Side-chain requirements of a nanobody against a Eubacteriales protein

The target was the large polyvalent protein associated domain-containing protein from Eubacteriales.

Target sequence: MSDIEEILAALTPKWFDRATVYTGSEGEFRYRFRREKETVSAAVYTRLCYEKAEDVEEREFPRDEQGVESLRQWVAERYQSFLSSNKG

Starting nanobody, numbered sequentially along the chain: QVQLQESGGGLVQAGGSLRLSCAASAALDDFFYVGWYRQAPGKERAAAAAANDDGSTWAADSVKGRFTISRDNAKNTVYLQMNSLKPEDTAVYYCAALPYSPDLKLYWGQGTQVTVSS

All structures and binding effects described here were computed rather than measured.

With the first change, Y33L, the binder was predicted to be far looser than the baseline, the best design so far and here the starting nanobody. Tyr33, in the binder's CDR1, had rested against target Ala10, whereas the variant could not be placed reliably. A broad ring may cover that small helical residue better than leucine does.

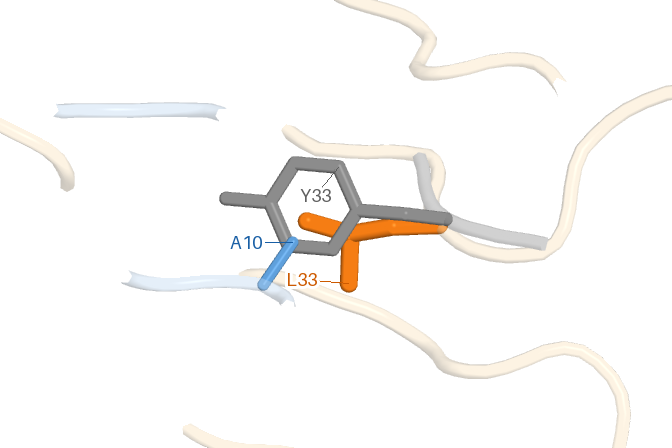
Y33L is overlaid on the baseline pose near target Ala10, with the old side chain gray, the new one orange and the target blue. Here and below, any dashes link polar atoms that lie close in one sampled model; some don't hold up in repeat predictions, and the text doesn't count them.

The set Y33R+L98F+D103Y was predicted to underperform the baseline severely. Binder Tyr33 had covered target Ala10, while in CDR3 Leu98 had met target Ile7 and Trp15 and Asp103 had grazed target Thr23. No dependable complex emerged, and the loss could not be assigned to one change.

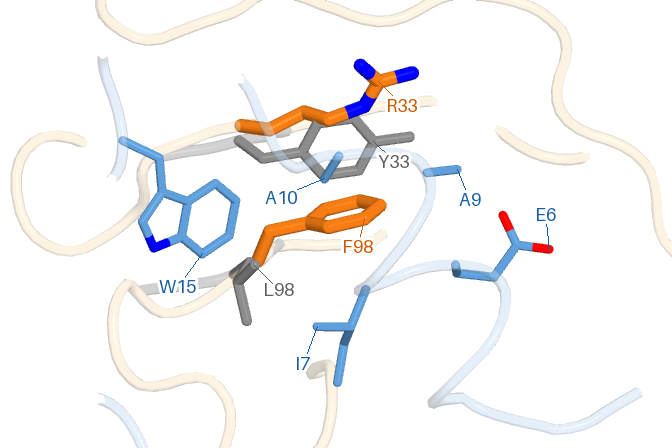
L98F and Y33R are overlaid on the baseline pose near target Ile7, Ala10 and Trp15.

The Y100D+L104I variant was expected to bind much less tightly than the baseline. In CDR3, Tyr100 had packed against and hydrogen-bonded to target Arg18. Binder Leu104 had filled a largely hydrophobic pocket of target Ile7, Trp15, Tyr22, Thr23, Tyr31 and Phe33, with a backbone hydrogen bond to Thr23. The variant's placement was too uncertain to show which site had suffered.

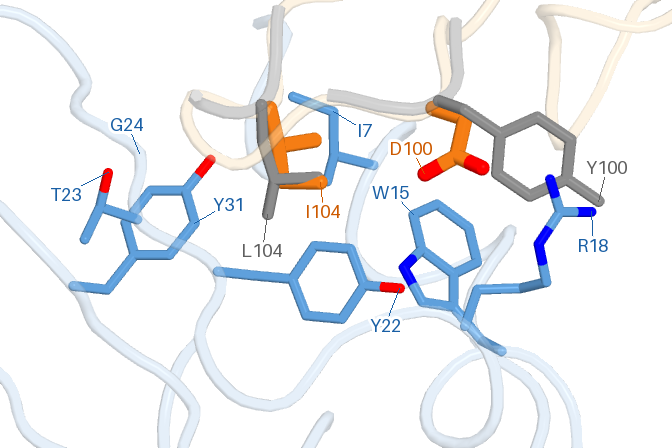
L104I and Y100D are overlaid on the baseline pose near target Trp15, Arg18 and Tyr22.

According to the structural model, Y33F+L104T greatly decreased binding. The binder lost a hydroxyl from the ring beside target Ala10 and gained a smaller, polar residue in the pocket. Burying threonine there seemed the likelier cost, but no credible pose was available to support this.

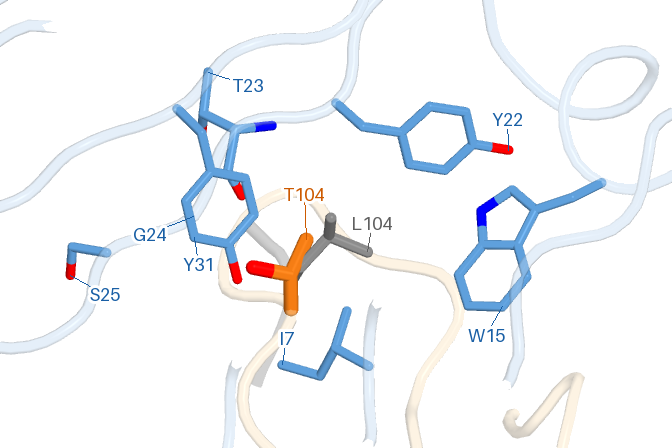
L104T is overlaid on the baseline pose near target Ile7, Trp15 and Tyr22.

With L104S alone, predicted binding was far looser than the baseline's, and no clear binding mode remained. Serine is short and polar, and presumably could not replace leucine against the target's aromatic pocket walls.

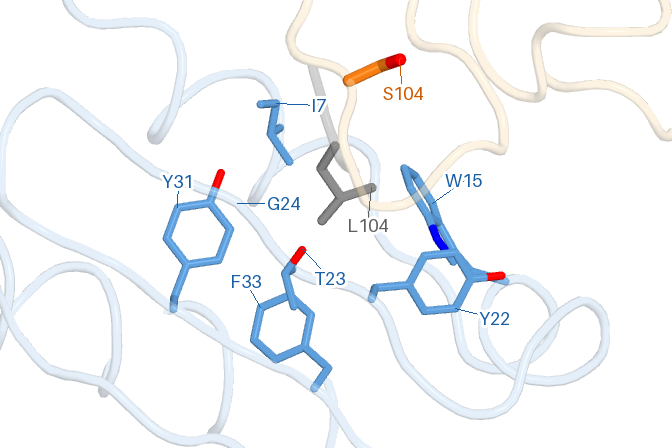
L104S is overlaid on the baseline pose near target Trp15, Tyr22, Tyr31 and Phe33.

The pair L104F+L106M fell far short of the baseline in predicted binding and gave no trustworthy pose. Binder Leu106, in CDR3, had lain along target helix residues Asp3, Glu6 and Ile7. Phenylalanine may have crowded the pocket, or flexible methionine may have fitted the helix poorly; this step did not separate them.

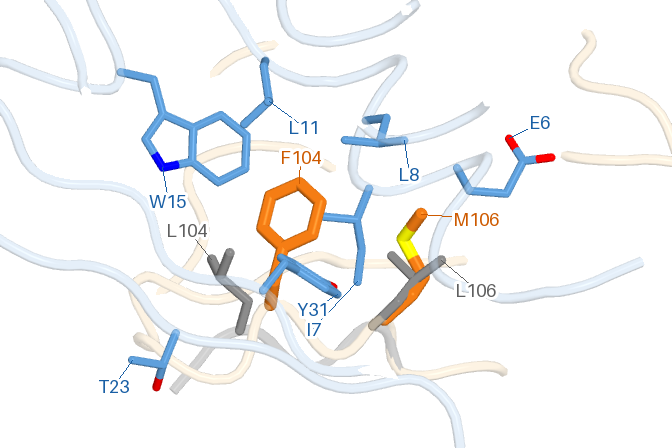
L104F and L106M are overlaid on the baseline pose near target Glu6, Ile7 and Trp15.

The L104I variant was expected to bind more tightly and became the new baseline. Isoleucine kept leucine's pocket partners and its backbone bond to target Thr23, so the contacts did not explain the gain. The result did implicate Y100D in the earlier loss with Y100D+L104I.

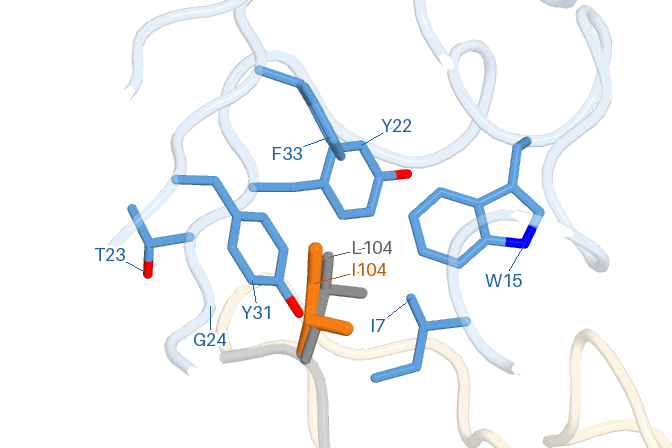
L104I is shown among target Ile7, Trp15, Tyr22, Thr23, Tyr31 and Phe33.

In the model, Y100N sharply decreased binding. In this baseline, binder Tyr100 lay against target Arg18 without the earlier hydrogen bond, and with asparagine the complex was poorly defined. An aromatic ring offers arginine a broad face, which neither asparagine nor the oppositely charged aspartate apparently replaced.

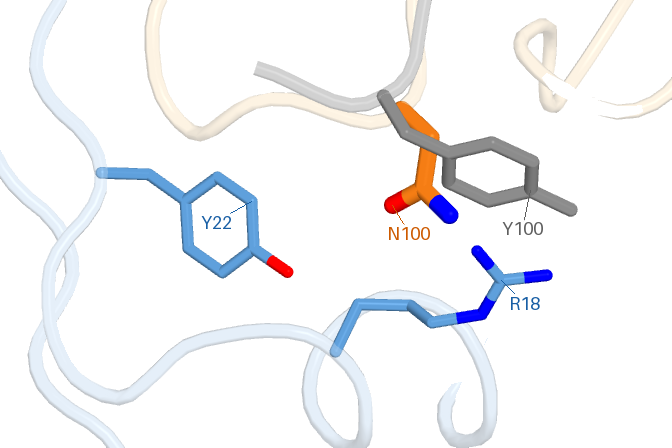
Y100N is overlaid on the baseline pose near target Arg18 and Tyr22.

With D53L, the binder was predicted to be much looser than the baseline and lacked a reliable pose. Asp53, in CDR2, only brushed target Lys14, although it had formed a salt bridge with target Arg18 in the starting design. So slight a contact hardly explained the loss, but a negative charge may have suited these basic neighbors.

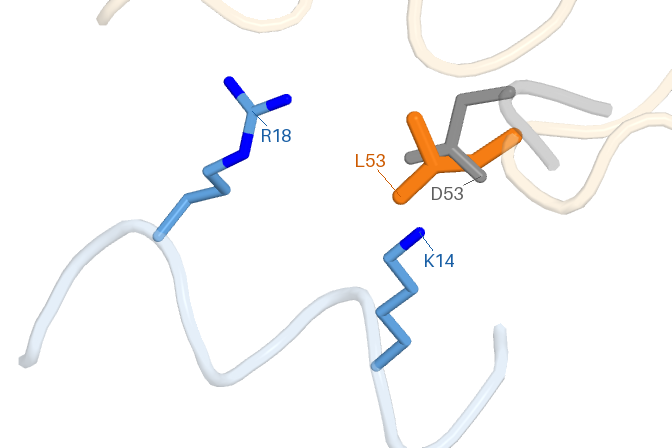
D53L is overlaid on the baseline pose near target Lys14 and Arg18.

The pair D29S+P102V was predicted to outperform the baseline, and both changes were carried forward. In CDR1, Ser29 gave up aspartate's faint contact with target Arg18, while in CDR3 Val102 kept the backbone bond to target Thr23. Binder Leu98 lost contact with target Ile7. Replacing proline frees a backbone amide and may have eased pairing with the target strand, though neither change was tested alone.

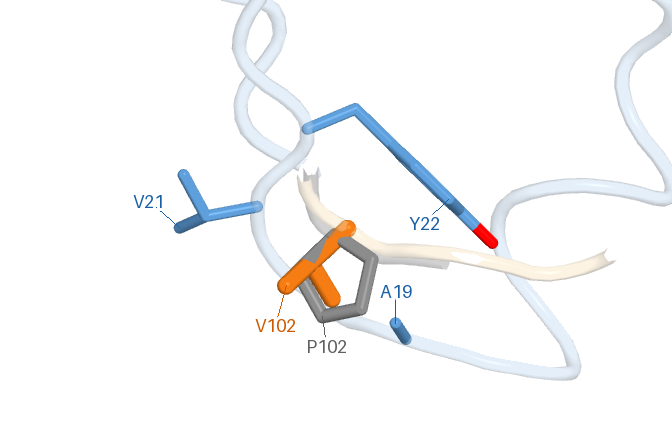
P102V is shown beside target Ala19, Val21 and Tyr22.

The D103E+I104L variant was expected to bind more tightly than the baseline and replaced it. Binder Asp103 had by then formed a hydrogen bond to target Thr23, which Glu103 merely skimmed. The restored Leu104 kept the backbone bond and the pocket contacts except target Tyr31. Elsewhere, binder Tyr37 reached target Met1, and binder Leu98 regained target Ile7. Since isoleucine had been favored earlier, the gain may have reflected Glu103 or the altered loop around the pocket residue.

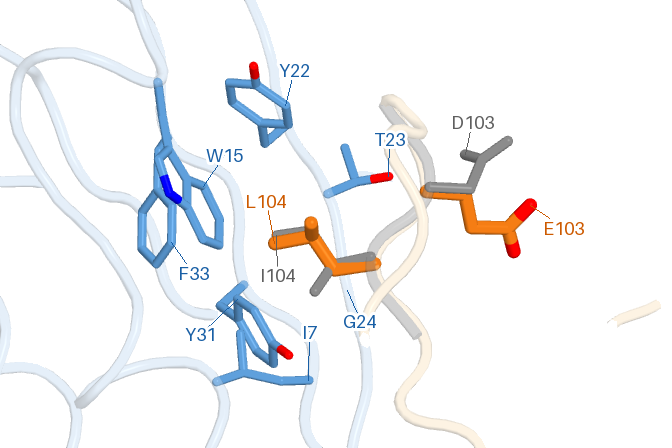
I104L and D103E are shown with target Ile7, Trp15, Tyr22 and Thr23.

As modelled, Y33K+L98F+S101G greatly decreased binding. Binder Lys33 made no lasting contact, Phe98 added target Ala10 to leucine's former partners, and Gly101 in CDR3, like serine, scarcely met target Tyr22. Binder Leu104 regained target Tyr31, but binder Phe32 left target Tyr22, and framework Tyr37 and Arg45 left target Met1. Removing one ring and inserting another may have unsettled the wider interface.

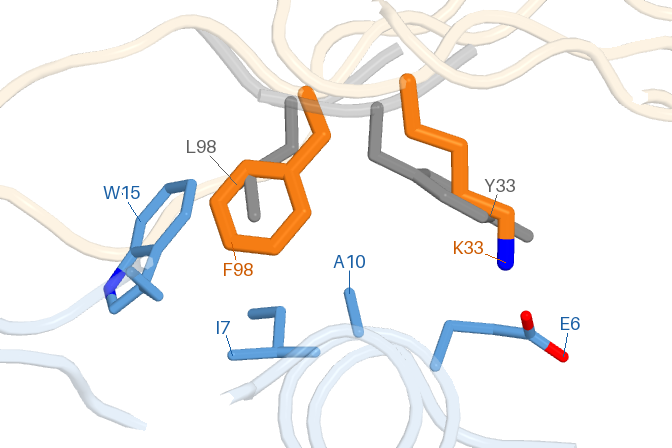
L98F and Y33K are shown with target Glu6, Ile7, Ala10 and Trp15.

With L98I+V102E+K105R, the binder was predicted to be tighter than the baseline, and all three CDR3 changes were kept. Ile98 retained target Ile7 and Trp15, Glu102 added packing against target Ala19 while preserving the backbone pairing with Thr23, and Arg105 lightly touched target Ile7, where lysine had made no stable contact. Glutamate's longer reach may have helped, but its share was not isolated.

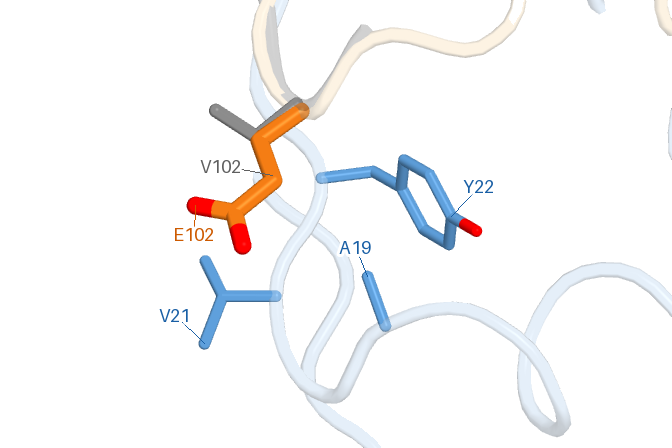
V102E is shown beside target Ala19, Val21 and Tyr22.

The pair L104G+L106V was computed to underperform the baseline by a wide margin, and the binder adopted a different pose. Gly104 lost the pocket packing and exchanged the backbone bond to target Thr23 for one to Tyr22. Val106 met target Ile7 and Ala10 but no longer Asp3 or Glu6. Emptying the pocket plausibly removed an anchor, consistent with L104S.

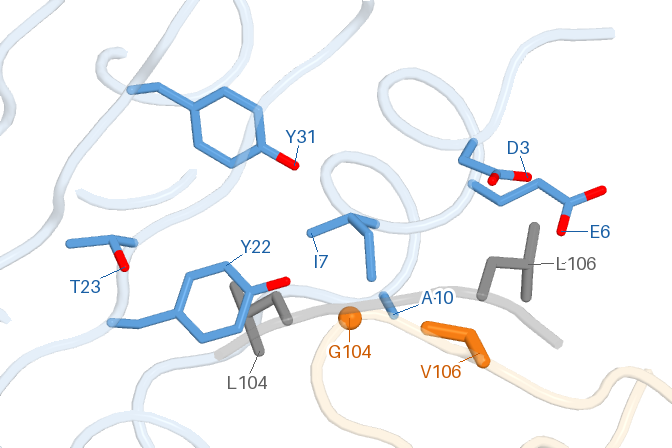
L104G and L106V are shown with target Ile7, Ala10, Tyr22 and Thr23.

The Y100P+S101R+E102Q variant was expected to bind far less tightly than the baseline. The original binder residues had packed against target Arg18, grazed Tyr22, and engaged Ala19 and Thr23, respectively; their replacements could not be positioned with confidence. Proline removed the aromatic ring and may also have distorted CDR3, although the other changes could have contributed.

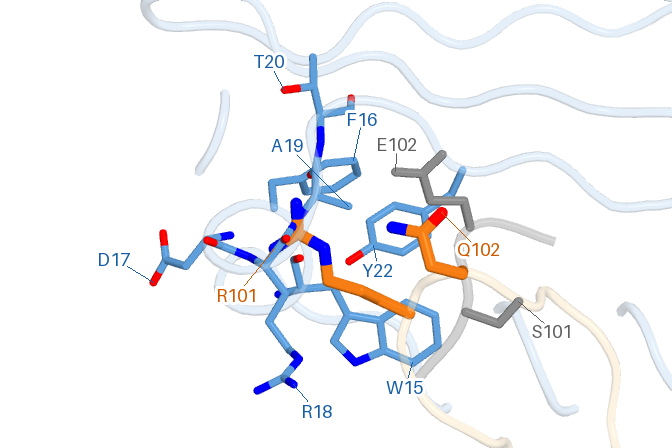
E102Q and S101R are overlaid on the baseline pose near target Arg18, Ala19 and Tyr22.

According to the model, E103Q left binding essentially unaffected, and the baseline kept Glu103. Both side chains made only marginal contact with target Thr23, suggesting that charge mattered little at this CDR3 position.

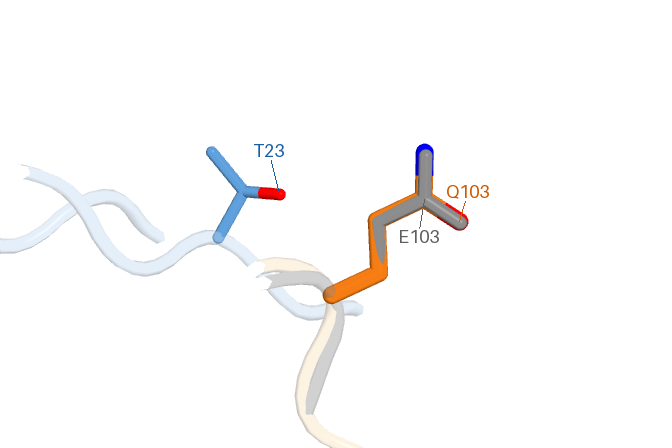
E103Q is shown beside target Thr23.

With F32Y+Y100L, the binder was predicted to be looser than the baseline. In CDR1, Tyr32 kept phenylalanine's packing against target Trp15, Arg18 and Tyr22 and added a hydrogen bond to Tyr22. Binder Leu100 still met target Arg18, while framework Tyr37 lost target Met1. The new bond may not have repaid burial of a hydroxyl, or leucine may have covered arginine less well than a ring.

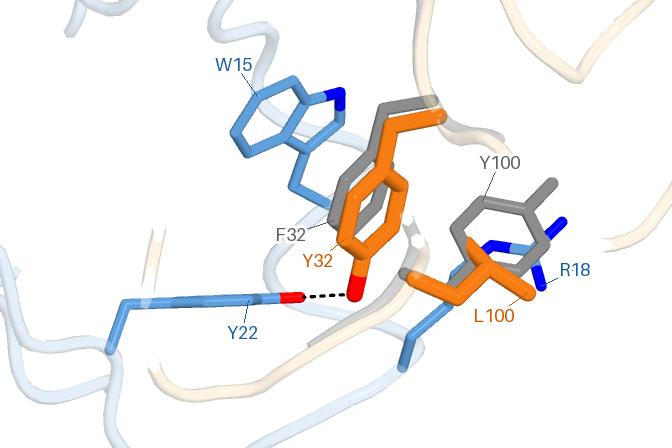
F32Y and Y100L are shown with target Trp15, Arg18 and Tyr22.

The set F32Y+Y100G+E102P was predicted to fall far below the baseline and yielded no convincing complex. Binder Phe32 and Tyr100 had both contacted target Arg18, and Glu102 had paired with target Thr23. Because Tyr32 and Pro102 had each appeared in well-defined complexes, glycine was the likeliest cause, though it was not tested alone.

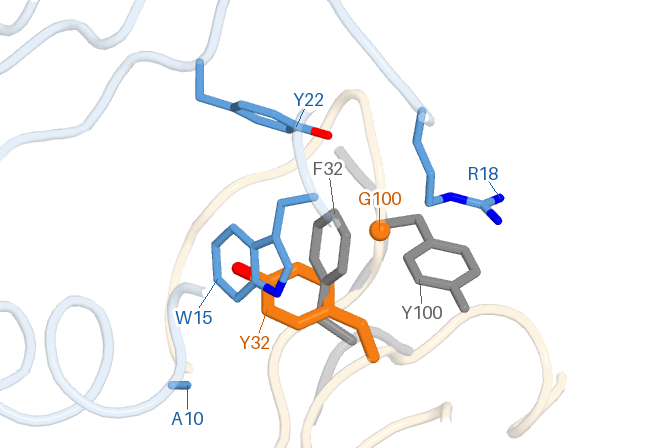
F32Y and Y100G are overlaid on the baseline pose near target Trp15, Arg18 and Tyr22.

The best design overall carried D29S+L98I+V102E's net result at each site together with the other retained changes, which relative to the start amounted to D29S+L98I+P102E+D103E+K105R. It was predicted to bind far better than the starting nanobody, with a confidently modelled interface.

Final sequence: QVQLQESGGGLVQAGGSLRLSCAASAALSDFFYVGWYRQAPGKERAAAAAANDDGSTWAADSVKGRFTISRDNAKNTVYLQMNSLKPEDTAVYYCAAIPYSEELRLYWGQGTQVTVSS

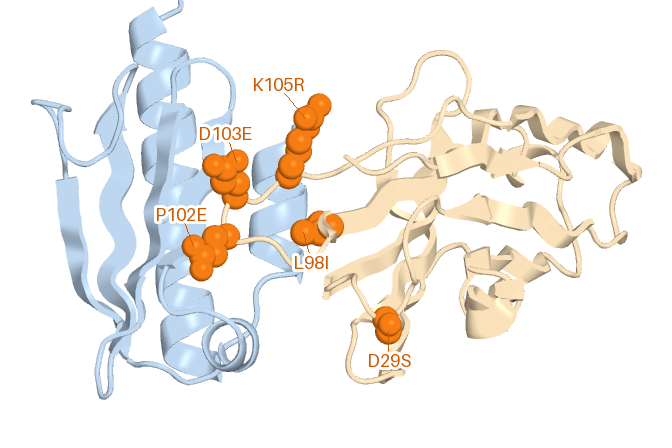
The final complex is shown with the target pale blue, the binder pale orange and the side chains that differ from the start as orange spheres.

Taken together, the predictions favored leucine or isoleucine at binder position 104, filling the pocket of target Ile7, Trp15, Tyr22 and Phe33, with the backbones of binder residues 102 and 104 paired to target Thr23. Aliphatic residues at binder positions 98 and 106 covered the surface around target Ile7. Aromatic rings were favored at binder Phe32 and Tyr100, against target Arg18, and at binder Tyr33, over target Ala10. Framework Tyr37 and Trp108 hydrogen-bonded to target Glu6 and Asp3, and framework Arg45 met target Met1. On the binder, position 102 accommodated glutamate, and 103 accepted glutamate or glutamine. The predictions disfavored small or polar residues at 104, loss of the ring at 33 or 100, and leucine in place of Asp53; phenylalanine at 98 or 104 also fared poorly, though it was only tried alongside other changes.